# Shaping a nanobody against a response regulator receiver domain

Our target is a response regulator receiver domain-containing protein from Reichenbachiella.

Target sequence: MKSVKSIYVVEDDPISSFVIKLALQQHPAFDEAVEFKNGQVAVDHLLKNEANGNLPELILLDINMPVMDGWDFLDKFSEMGVSKDIPVVMLTSSINPNDIEKANAHELVKGFLSKPLNKEKLDEVLRLV

Starting nanobody, numbered sequentially along the chain: EVQLQASGGGLVQPGGSLRLSCAASGITLSDYIVSWYRQAPGKQREVVATILTDGEPAYQDSVEGRFTISRDMAKNTVYLQMNSLKPEDTAVYFCNAQLERNPRVDYWGQGTQVTVSS

The two are predicted to dock like this:
């Protein structure tokens, strides 16, 4: 039985995106992943599909991205009415106290995990969503 | 100075094999995620295979079962064994070493040409 059928992966780093995609493909609870190389492209896609309901059940969001970082993405995403219905789990290459505090304080953020993702971390994502 | 030396490319017939090497100096590869990228004419550079810091490999679907990434820590070298080569594998191959905890710290090797033609 699949628990999460539609996932957006917002990640600019091709190695991170590659590893995330493969971890999702190998996990039995996750199905389709759509990859976005930056936050702006992801926001544009969400806006385009908001009216037809073609939206993800989960967003995996890298914190550190050029131009529009993960926090900038959240600001834009929070302006959409559907944002409260779509859990966001933030990803980082390095956990630091300031990012932990910001993630814990952000109402849209359901979780905060370090990369690389693996089965154990994806099991944690399932508990958070 | 950090250097990645990629080698082992060449011309082979379909079904042939090549072994690419990426030898590192100035860093210890065990602290890095090491990946092979390729770039075919007119296409964007893509990740083909990666080996994580714990030694776990991951492969692009189109090469899984044919390519094997491995490392020799004594030689500080990462290999890509490419078997059952197809014309669509023709590309310039690059190795990349990326610091796991800070992906903005990375190093690139020079490209090595792989050509698969009858």
């Amino acid at each position: 039985m699949k628990s999460v059928k539609s996932i957006y992966v917002v990640e600019d780093d091709p190695i991170s995106s590659f590893v995330i995609k493969l971890a999702l493909q190998q996990h039995p609870a996750f199905d389709e992943a759509v990859e976005f190389k930056n936050g702006q492209v992801a926001v544009d896609h969400l806006l385009k599909n908001e009216a037809n309901g073609n939206l993800p059940e989960l967003i995996l969001l890298d914190i550190n991205m050029p131009v529009m970082d993960g926090w900038d993405f959240l600001d834009k995403f929070s302006e959409m009415g559907v944002s409260k219905d779509i859990p966001v789990v933030m990803l980082t290459s390095s956990i630091n106290p300031n990012d932990i505090e910001k993630a814990n304080a952000h109402e849209l953020v359901k979780g905060f995990l370090s990369k690389p993702l693996n089965k154990e971390k994806l099991d944690e994502v399932l508990r958070l969503v | 100075e950090v250097q990645l030396q990629a080698s082992g490319g060449g011309l082979v017939q379909p079904g042939g094999s090549l072994r690419l090497s990426c030898a590192a100096s100035g860093i210890t590869l065990s602290d890095y995620i090491v990946s092979w990228y390729r770039q075919a004419p007119g296409k964007q550079r893509e990740v083909v295979a990666t080996i994580l810091t714990d030694g776990e490999p991951a492969y692009q679907d189109s090469v899984e079962g044919r390519f094997t990434i491995s490392r020799d820590m004594a030689k500080n070298t990462v290999y890509l064994q490419m078997n059952s080569l197809k014309p669509e594998d023709t590309a310039v191959y690059f190795c990349n070493a990326q610091l796991e905890r800070n992906p903005r710290v990375d190093y690139w090797g020079q490209g090595t040409q792989v050509t698969v033609s009858s």

Every structure and binding outcome we discuss is a computed prediction, not a measurement.

## Gln98Arg

We begin in the binder's CDR3, where Gln98 hydrogen-bonds to target Asp13 and rests against target Ile15. The replacement is arginine, which could in principle pair with an aspartate.

Predicted binding is sharply reduced, and the variant has no reliable modelled pose. Arginine is probably too long for a spot that glutamine fits, whatever the appeal of opposite charges. The starting design remains our baseline, the best design so far.

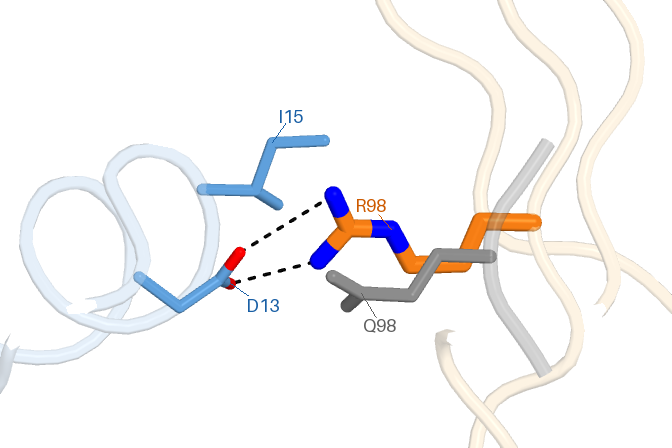
Gln98Arg beside target Asp13 and Ile15, with the old side chain in gray, the new one in orange and target residues in blue. Here and below, any dashes link polar atoms that lie close in one sampled model; some don't hold up in repeat predictions, and the text doesn't count them.

## Pro103Tyr

Further along CDR3, Pro103 lies against target Ser93. This variant puts tyrosine there.

The result is a large reduction in predicted binding, with no dependable placement on the target. Proline restricts the backbone, so the loop may lose a useful shape, or the aromatic ring may lack room. We keep proline.

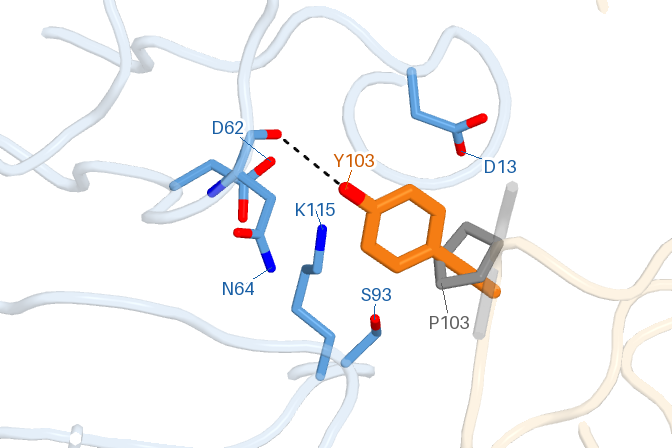
Pro103Tyr with target Asp13, Asp62, Asn64, Ser93 and Lys115.

## Leu52Trp

Now to CDR2, where the binder's Leu52 just grazes target Val19. What happens with the much larger tryptophan?

Predicted binding is greatly reduced. The modelled complex is too uncertain to give us new contacts, but a plausible reading is that a light contact need not mean there is space for a double ring. Leucine stays.

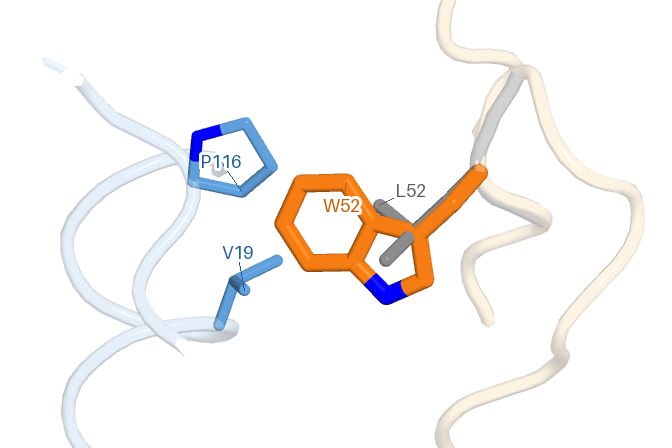
Leu52Trp laid onto the earlier design's pose, with target Val19 and Pro116.

## Asp106Gln

Asp106, in the binder's CDR3, has no consistent contact with the target. Glutamine removes its charge and lengthens the side chain.

This variant shows strongly reduced predicted binding and no trustworthy pose. The contacts do not explain why. Perhaps the aspartate helps organize the loop from within, and the baseline retains it.

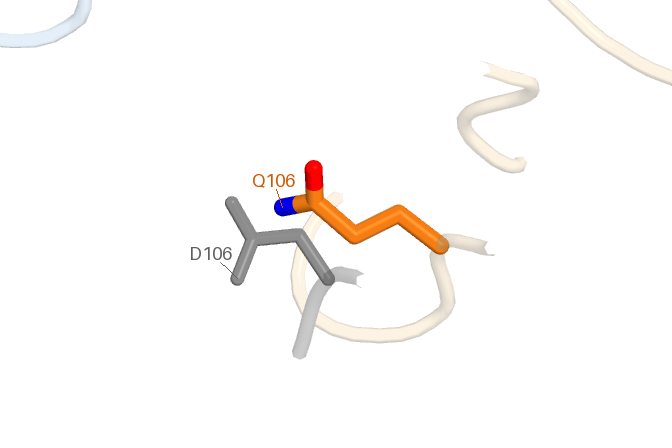
Asp106Gln, with no target residue close enough to be drawn.

## Tyr59Leu

Back in CDR2, Tyr59 brushes target Phe18 and Leu22. We replace it with leucine, which is smaller and has neither ring nor hydroxyl.

Predicted binding is improved. Leu59 makes the same glancing contacts, so no new partner accounts for the gain. A smaller aliphatic side chain may simply settle more easily beside this hydrophobic stretch of helix. We carry Tyr59Leu forward as the new baseline.

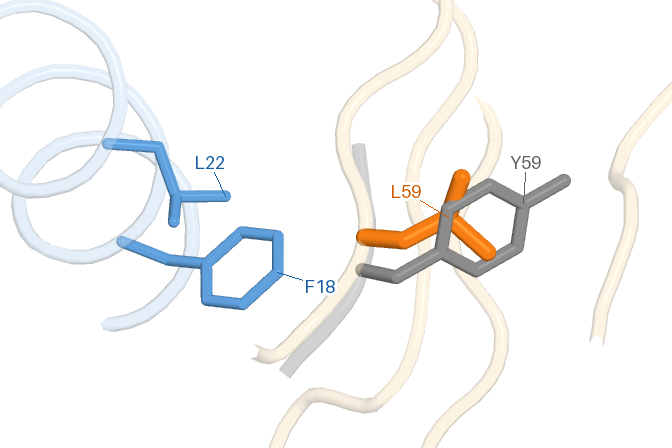
Tyr59Leu next to target Phe18 and Leu22.

## Gln98Arg with Leu59 present

In this baseline, the binder's Gln98 still has its hydrogen bond to target Asp13 and its contact with Ile15. The replacement is again arginine.

Once more, predicted binding is reduced by a wide margin, and no convincing pose emerges. Seeing this on two backgrounds suggests a local problem: the site seems to depend on glutamine's reach and hydrogen-bonding geometry. Gln98 stays.

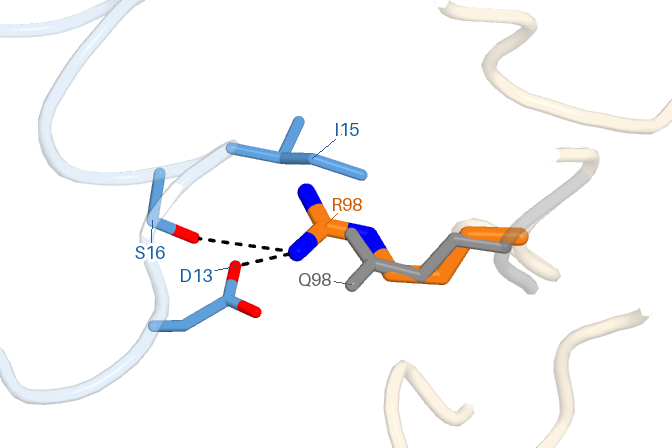
Gln98Arg with target Asp13, Ile15 and Ser16.

## Arg101Lys

Arg101 in CDR3 only skims the target loop at Ser93 and Ser94. Lysine keeps the positive charge with a smaller end group.

Predicted binding is essentially unchanged. Lys101 skims the same serines, so arginine's particular shape appears to add little. Since both residues are positive, we learn nothing about whether the charge matters. The baseline keeps arginine.

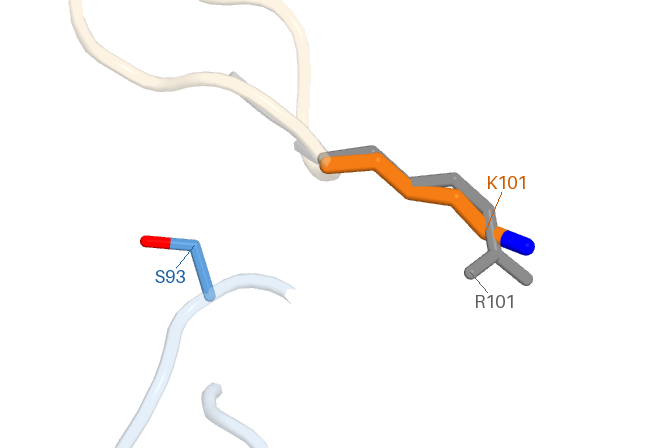
Arg101Lys near target Ser93.

## Leu52Ile

The binder's Leu52 now makes faint contact with target Val19 and Pro116. Isoleucine is the same size but branches closer to the backbone.

That small change leaves predicted binding greatly reduced. Ile52 sits against Pro116, while the touch on Val19 disappears. The shifted branch may prevent it from spanning both, or may disturb CDR2. A closer contact with one residue need not help the whole interface, and we keep leucine.

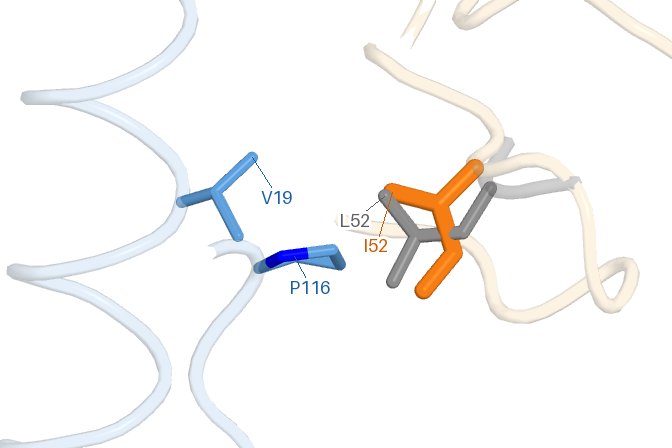
Leu52Ile with target Val19 and Pro116.

## Leu52Phe

We stay with Leu52 and its light contacts to target Val19 and Pro116, this time substituting phenylalanine.

Predicted binding is heavily reduced, and the binder cannot be placed with confidence. Tryptophan, isoleucine and phenylalanine are all hydrophobic, so their shared result points to a need for leucine's shape. The baseline stands.

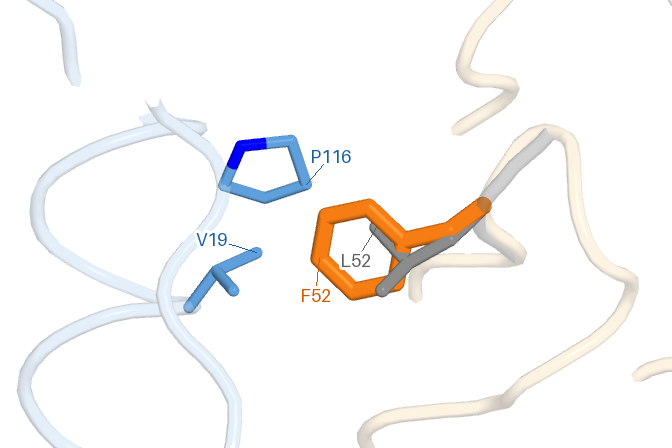
Leu52Phe superimposed on the earlier design's pose, with target Val19 and Pro116.

## Leu59Ile

Consider leucine to isoleucine at another CDR2 position, Leu59, which lightly touches target Phe18 and Leu22.

Here predicted binding is about unchanged, and Ile59 keeps both marginal contacts. Unlike position 52, this site seems indifferent to where the side chain branches, perhaps because it is less confined. We continue with Leu59.

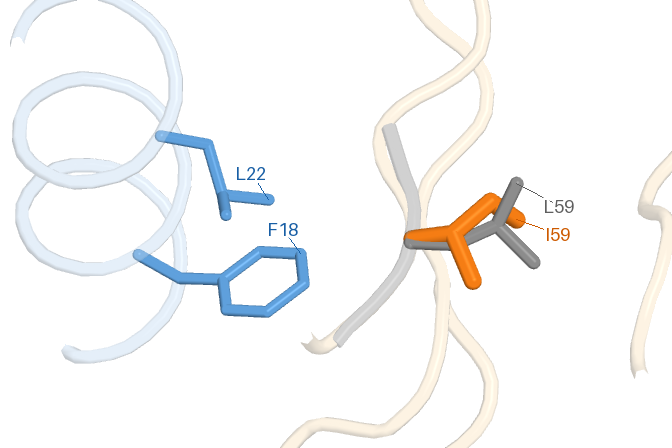
Leu59Ile beside target Phe18 and Leu22.

## Asn96Tyr

Asn96, near the start of CDR3, only just reaches target Ile15. Tyrosine exchanges its small amide for a large ring.

We see a steep reduction in predicted binding, even though Tyr96 makes fuller contact with Ile15. The binder's Ser35, Tyr37 and Gln98 already gather around that isoleucine, so an added ring may crowd them. Asparagine is retained.

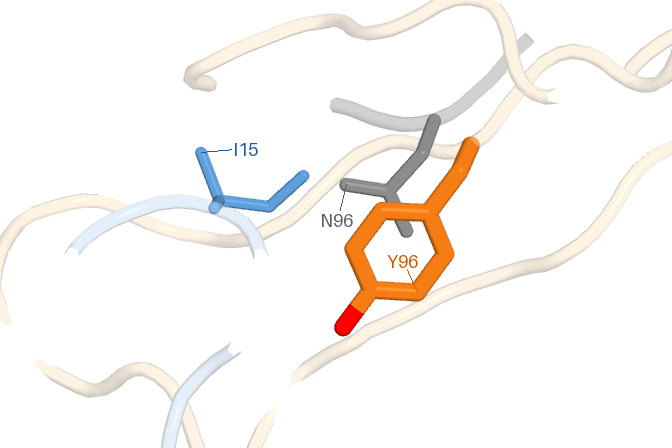
Asn96Tyr with target Ile15.

## Ser35Thr

In the binder's CDR1, Ser35 nestles against that same target Ile15. Threonine keeps the hydroxyl and adds a methyl group.

Predicted binding is reduced. Thr35 still meets Ile15, so the partner is not lost. More likely the fit is close enough that even a methyl carries a cost. We keep serine.

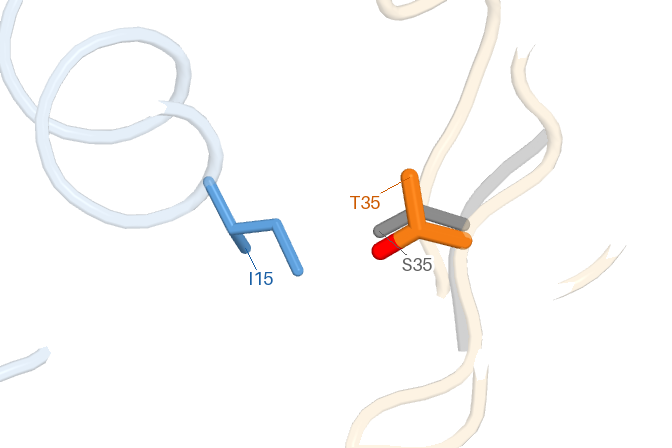
Ser35Thr next to target Ile15.

## Ser35Val

Again we start from Ser35 and its contact with target Ile15. Valine resembles threonine in shape but has no hydroxyl.

This time predicted binding is severely reduced, with no reliable pose. Taken together, the two variants suggest that branching is unwelcome here and that losing the hydroxyl adds a further penalty. Ser35 remains.

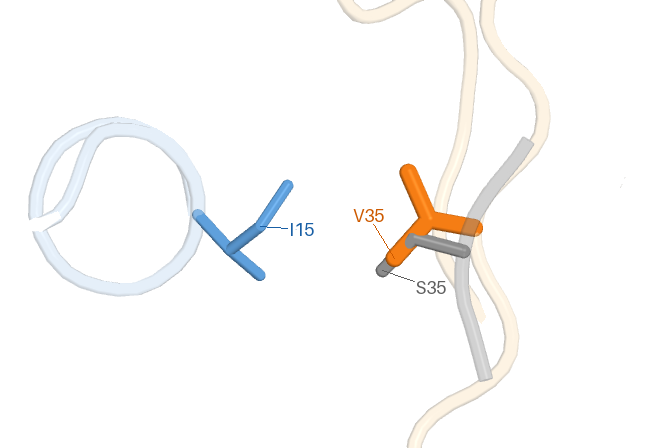
Ser35Val next to target Ile15.

## Ala58Tyr

Ala58 in CDR2 makes only slight contact with target Phe18 and Leu22. The replacement is the much larger tyrosine.

Predicted binding is greatly improved. Tyr58 lies along the target helix against Val19, Leu22 and Ala23, and the binder's Glu56 gains a hydrogen bond to target Asn118. The likely reason is that the broad ring covers hydrophobic surface beyond alanine's reach. Our baseline becomes Ala58Tyr/Tyr59Leu.

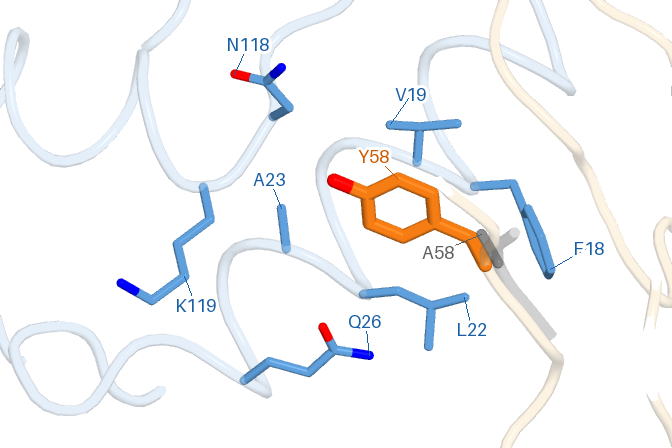
Ala58Tyr among target Phe18, Val19, Leu22, Ala23, Gln26, Asn118 and Lys119.

## Leu52Phe with Tyr58 present

In the new baseline, the binder's Leu52 sits more snugly against target Val19 and Pro116. How does phenylalanine fare in this setting?

Predicted binding is again sharply reduced, and the pose is uncertain. The space between those target residues apparently still does not suit a rigid ring, so leucine stays.

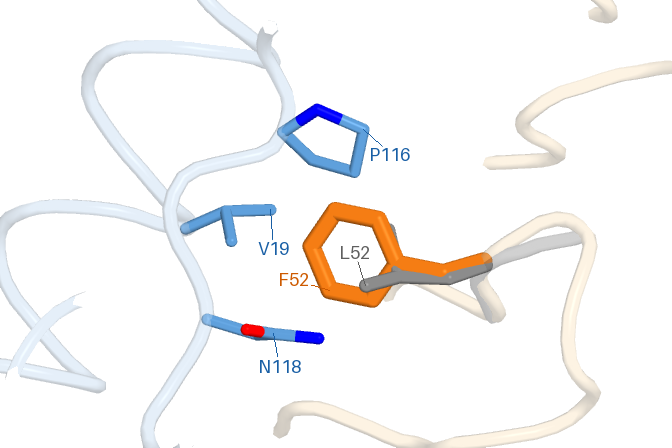
Leu52Phe laid onto the earlier design's pose, with target Val19, Pro116 and Asn118.

## Leu59Val

The binder's Leu59 continues to graze target Phe18 and Leu22. Valine shortens it by a carbon.

This leaves predicted binding effectively unchanged, with the same light contacts. Both isoleucine and valine can stand in for leucine, which fits the idea that the earlier gain comes from removing tyrosine. Leu59 stays in the baseline.

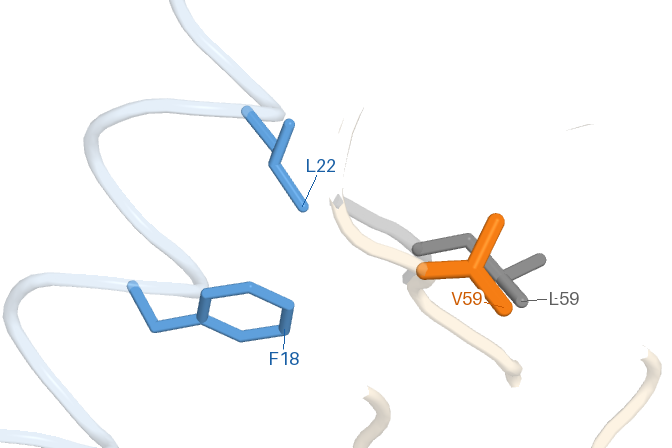
Leu59Val with target Phe18 and Leu22.

## Tyr58Arg

Tyr58 of the binder covers target Val19, Leu22 and Ala23. Arginine is also large, but flexible and charged.

Predicted binding is strongly reduced. Of those partners, Arg58 keeps only Leu22. The hydrogen bonds from binder Glu56 to target Asn118 and from binder Asp61 to target Gln25 also disappear. Size alone seems insufficient: the flat ring probably both covers the patch and steadies its neighbours. We keep tyrosine.

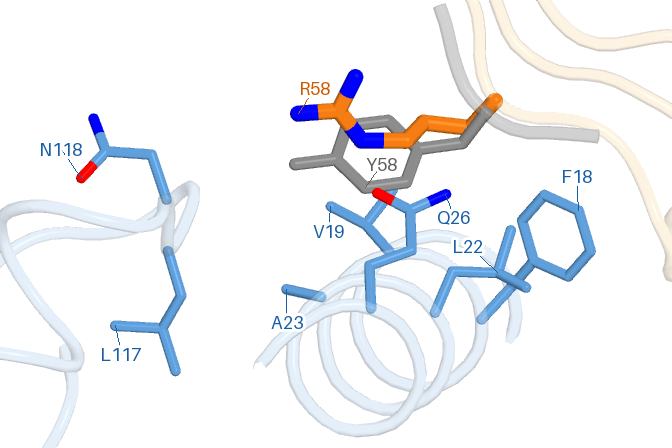
Tyr58Arg among target Phe18, Val19, Leu22, Ala23, Gln26, Leu117 and Asn118.

## Glu56Ser

Glu56 in CDR2 hydrogen-bonds to target Asn118. Serine is shorter and uncharged.

Predicted binding comes out roughly unchanged, although Ser56 makes no lasting contact with the target. The bond seems to contribute little, perhaps because water can satisfy the same groups. That supports packing as the main benefit of Tyr58. The baseline keeps Glu56.

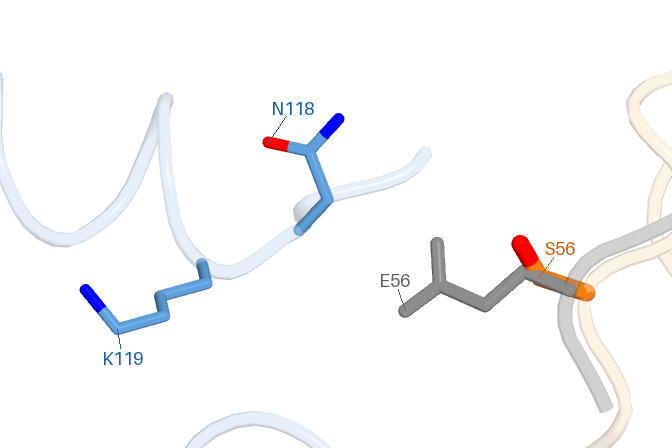
Glu56Ser near target Asn118 and Lys119.

## Ala58Tyr/Tyr59Leu and what the target asks of a binder

The best design overall is Ala58Tyr/Tyr59Leu, with greatly improved predicted binding over the start and a confidently modelled interface.

Final sequence: EVQLQASGGGLVQPGGSLRLSCAASGITLSDYIVSWYRQAPGKQREVVATILTDGEPYLQDSVEGRFTISRDMAKNTVYLQMNSLKPEDTAVYFCNAQLERNPRVDYWGQGTQVTVSS

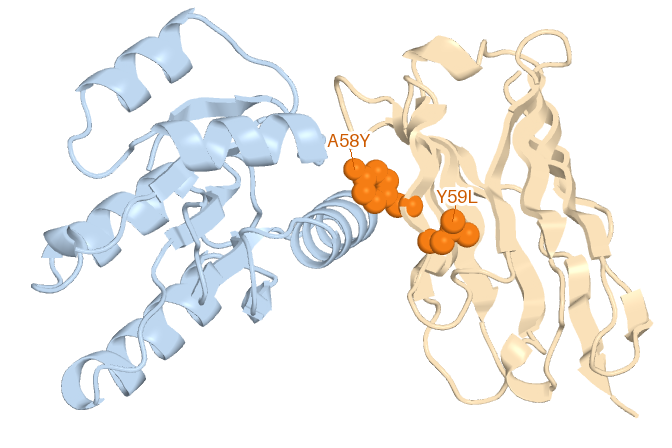
The whole final complex, with the target in pale blue, the binder in pale orange and the Ala58Tyr/Tyr59Leu side chains as orange spheres.

The predictions favor a binder that covers the hydrophobic face of the target helix from Pro14 to Ala23. The binder's Ser35, Tyr37 and Gln98 surround target Ile15, while its Val47, Thr50 and Gln60 meet target Phe18. Around them, binder Asp61, Glu100 and Pro103 reach target Gln25, Pro116 and Ser93, respectively. Several of these positions are never varied, so their roles rest on modelled contacts alone.

Where we have comparisons, the predictions favor a broad aromatic side chain at binder position 58, a modest aliphatic one at 59, and specifically leucine at 52. They also favor a small serine at 35, a compact asparagine at 96, glutamine at 98 to bond with target Asp13, proline at 103 and aspartate at 106. Positions 56 and 101 tolerate the replacements tried.

What they disfavor is extra bulk around target Ile15, rings or altered branching at binder position 52, and arginine at 58 or 98. A light contact alone does not tell us where a larger residue will fit: positions 52, 58 and 96 all begin with one, and only at 58 does a ring improve predicted binding.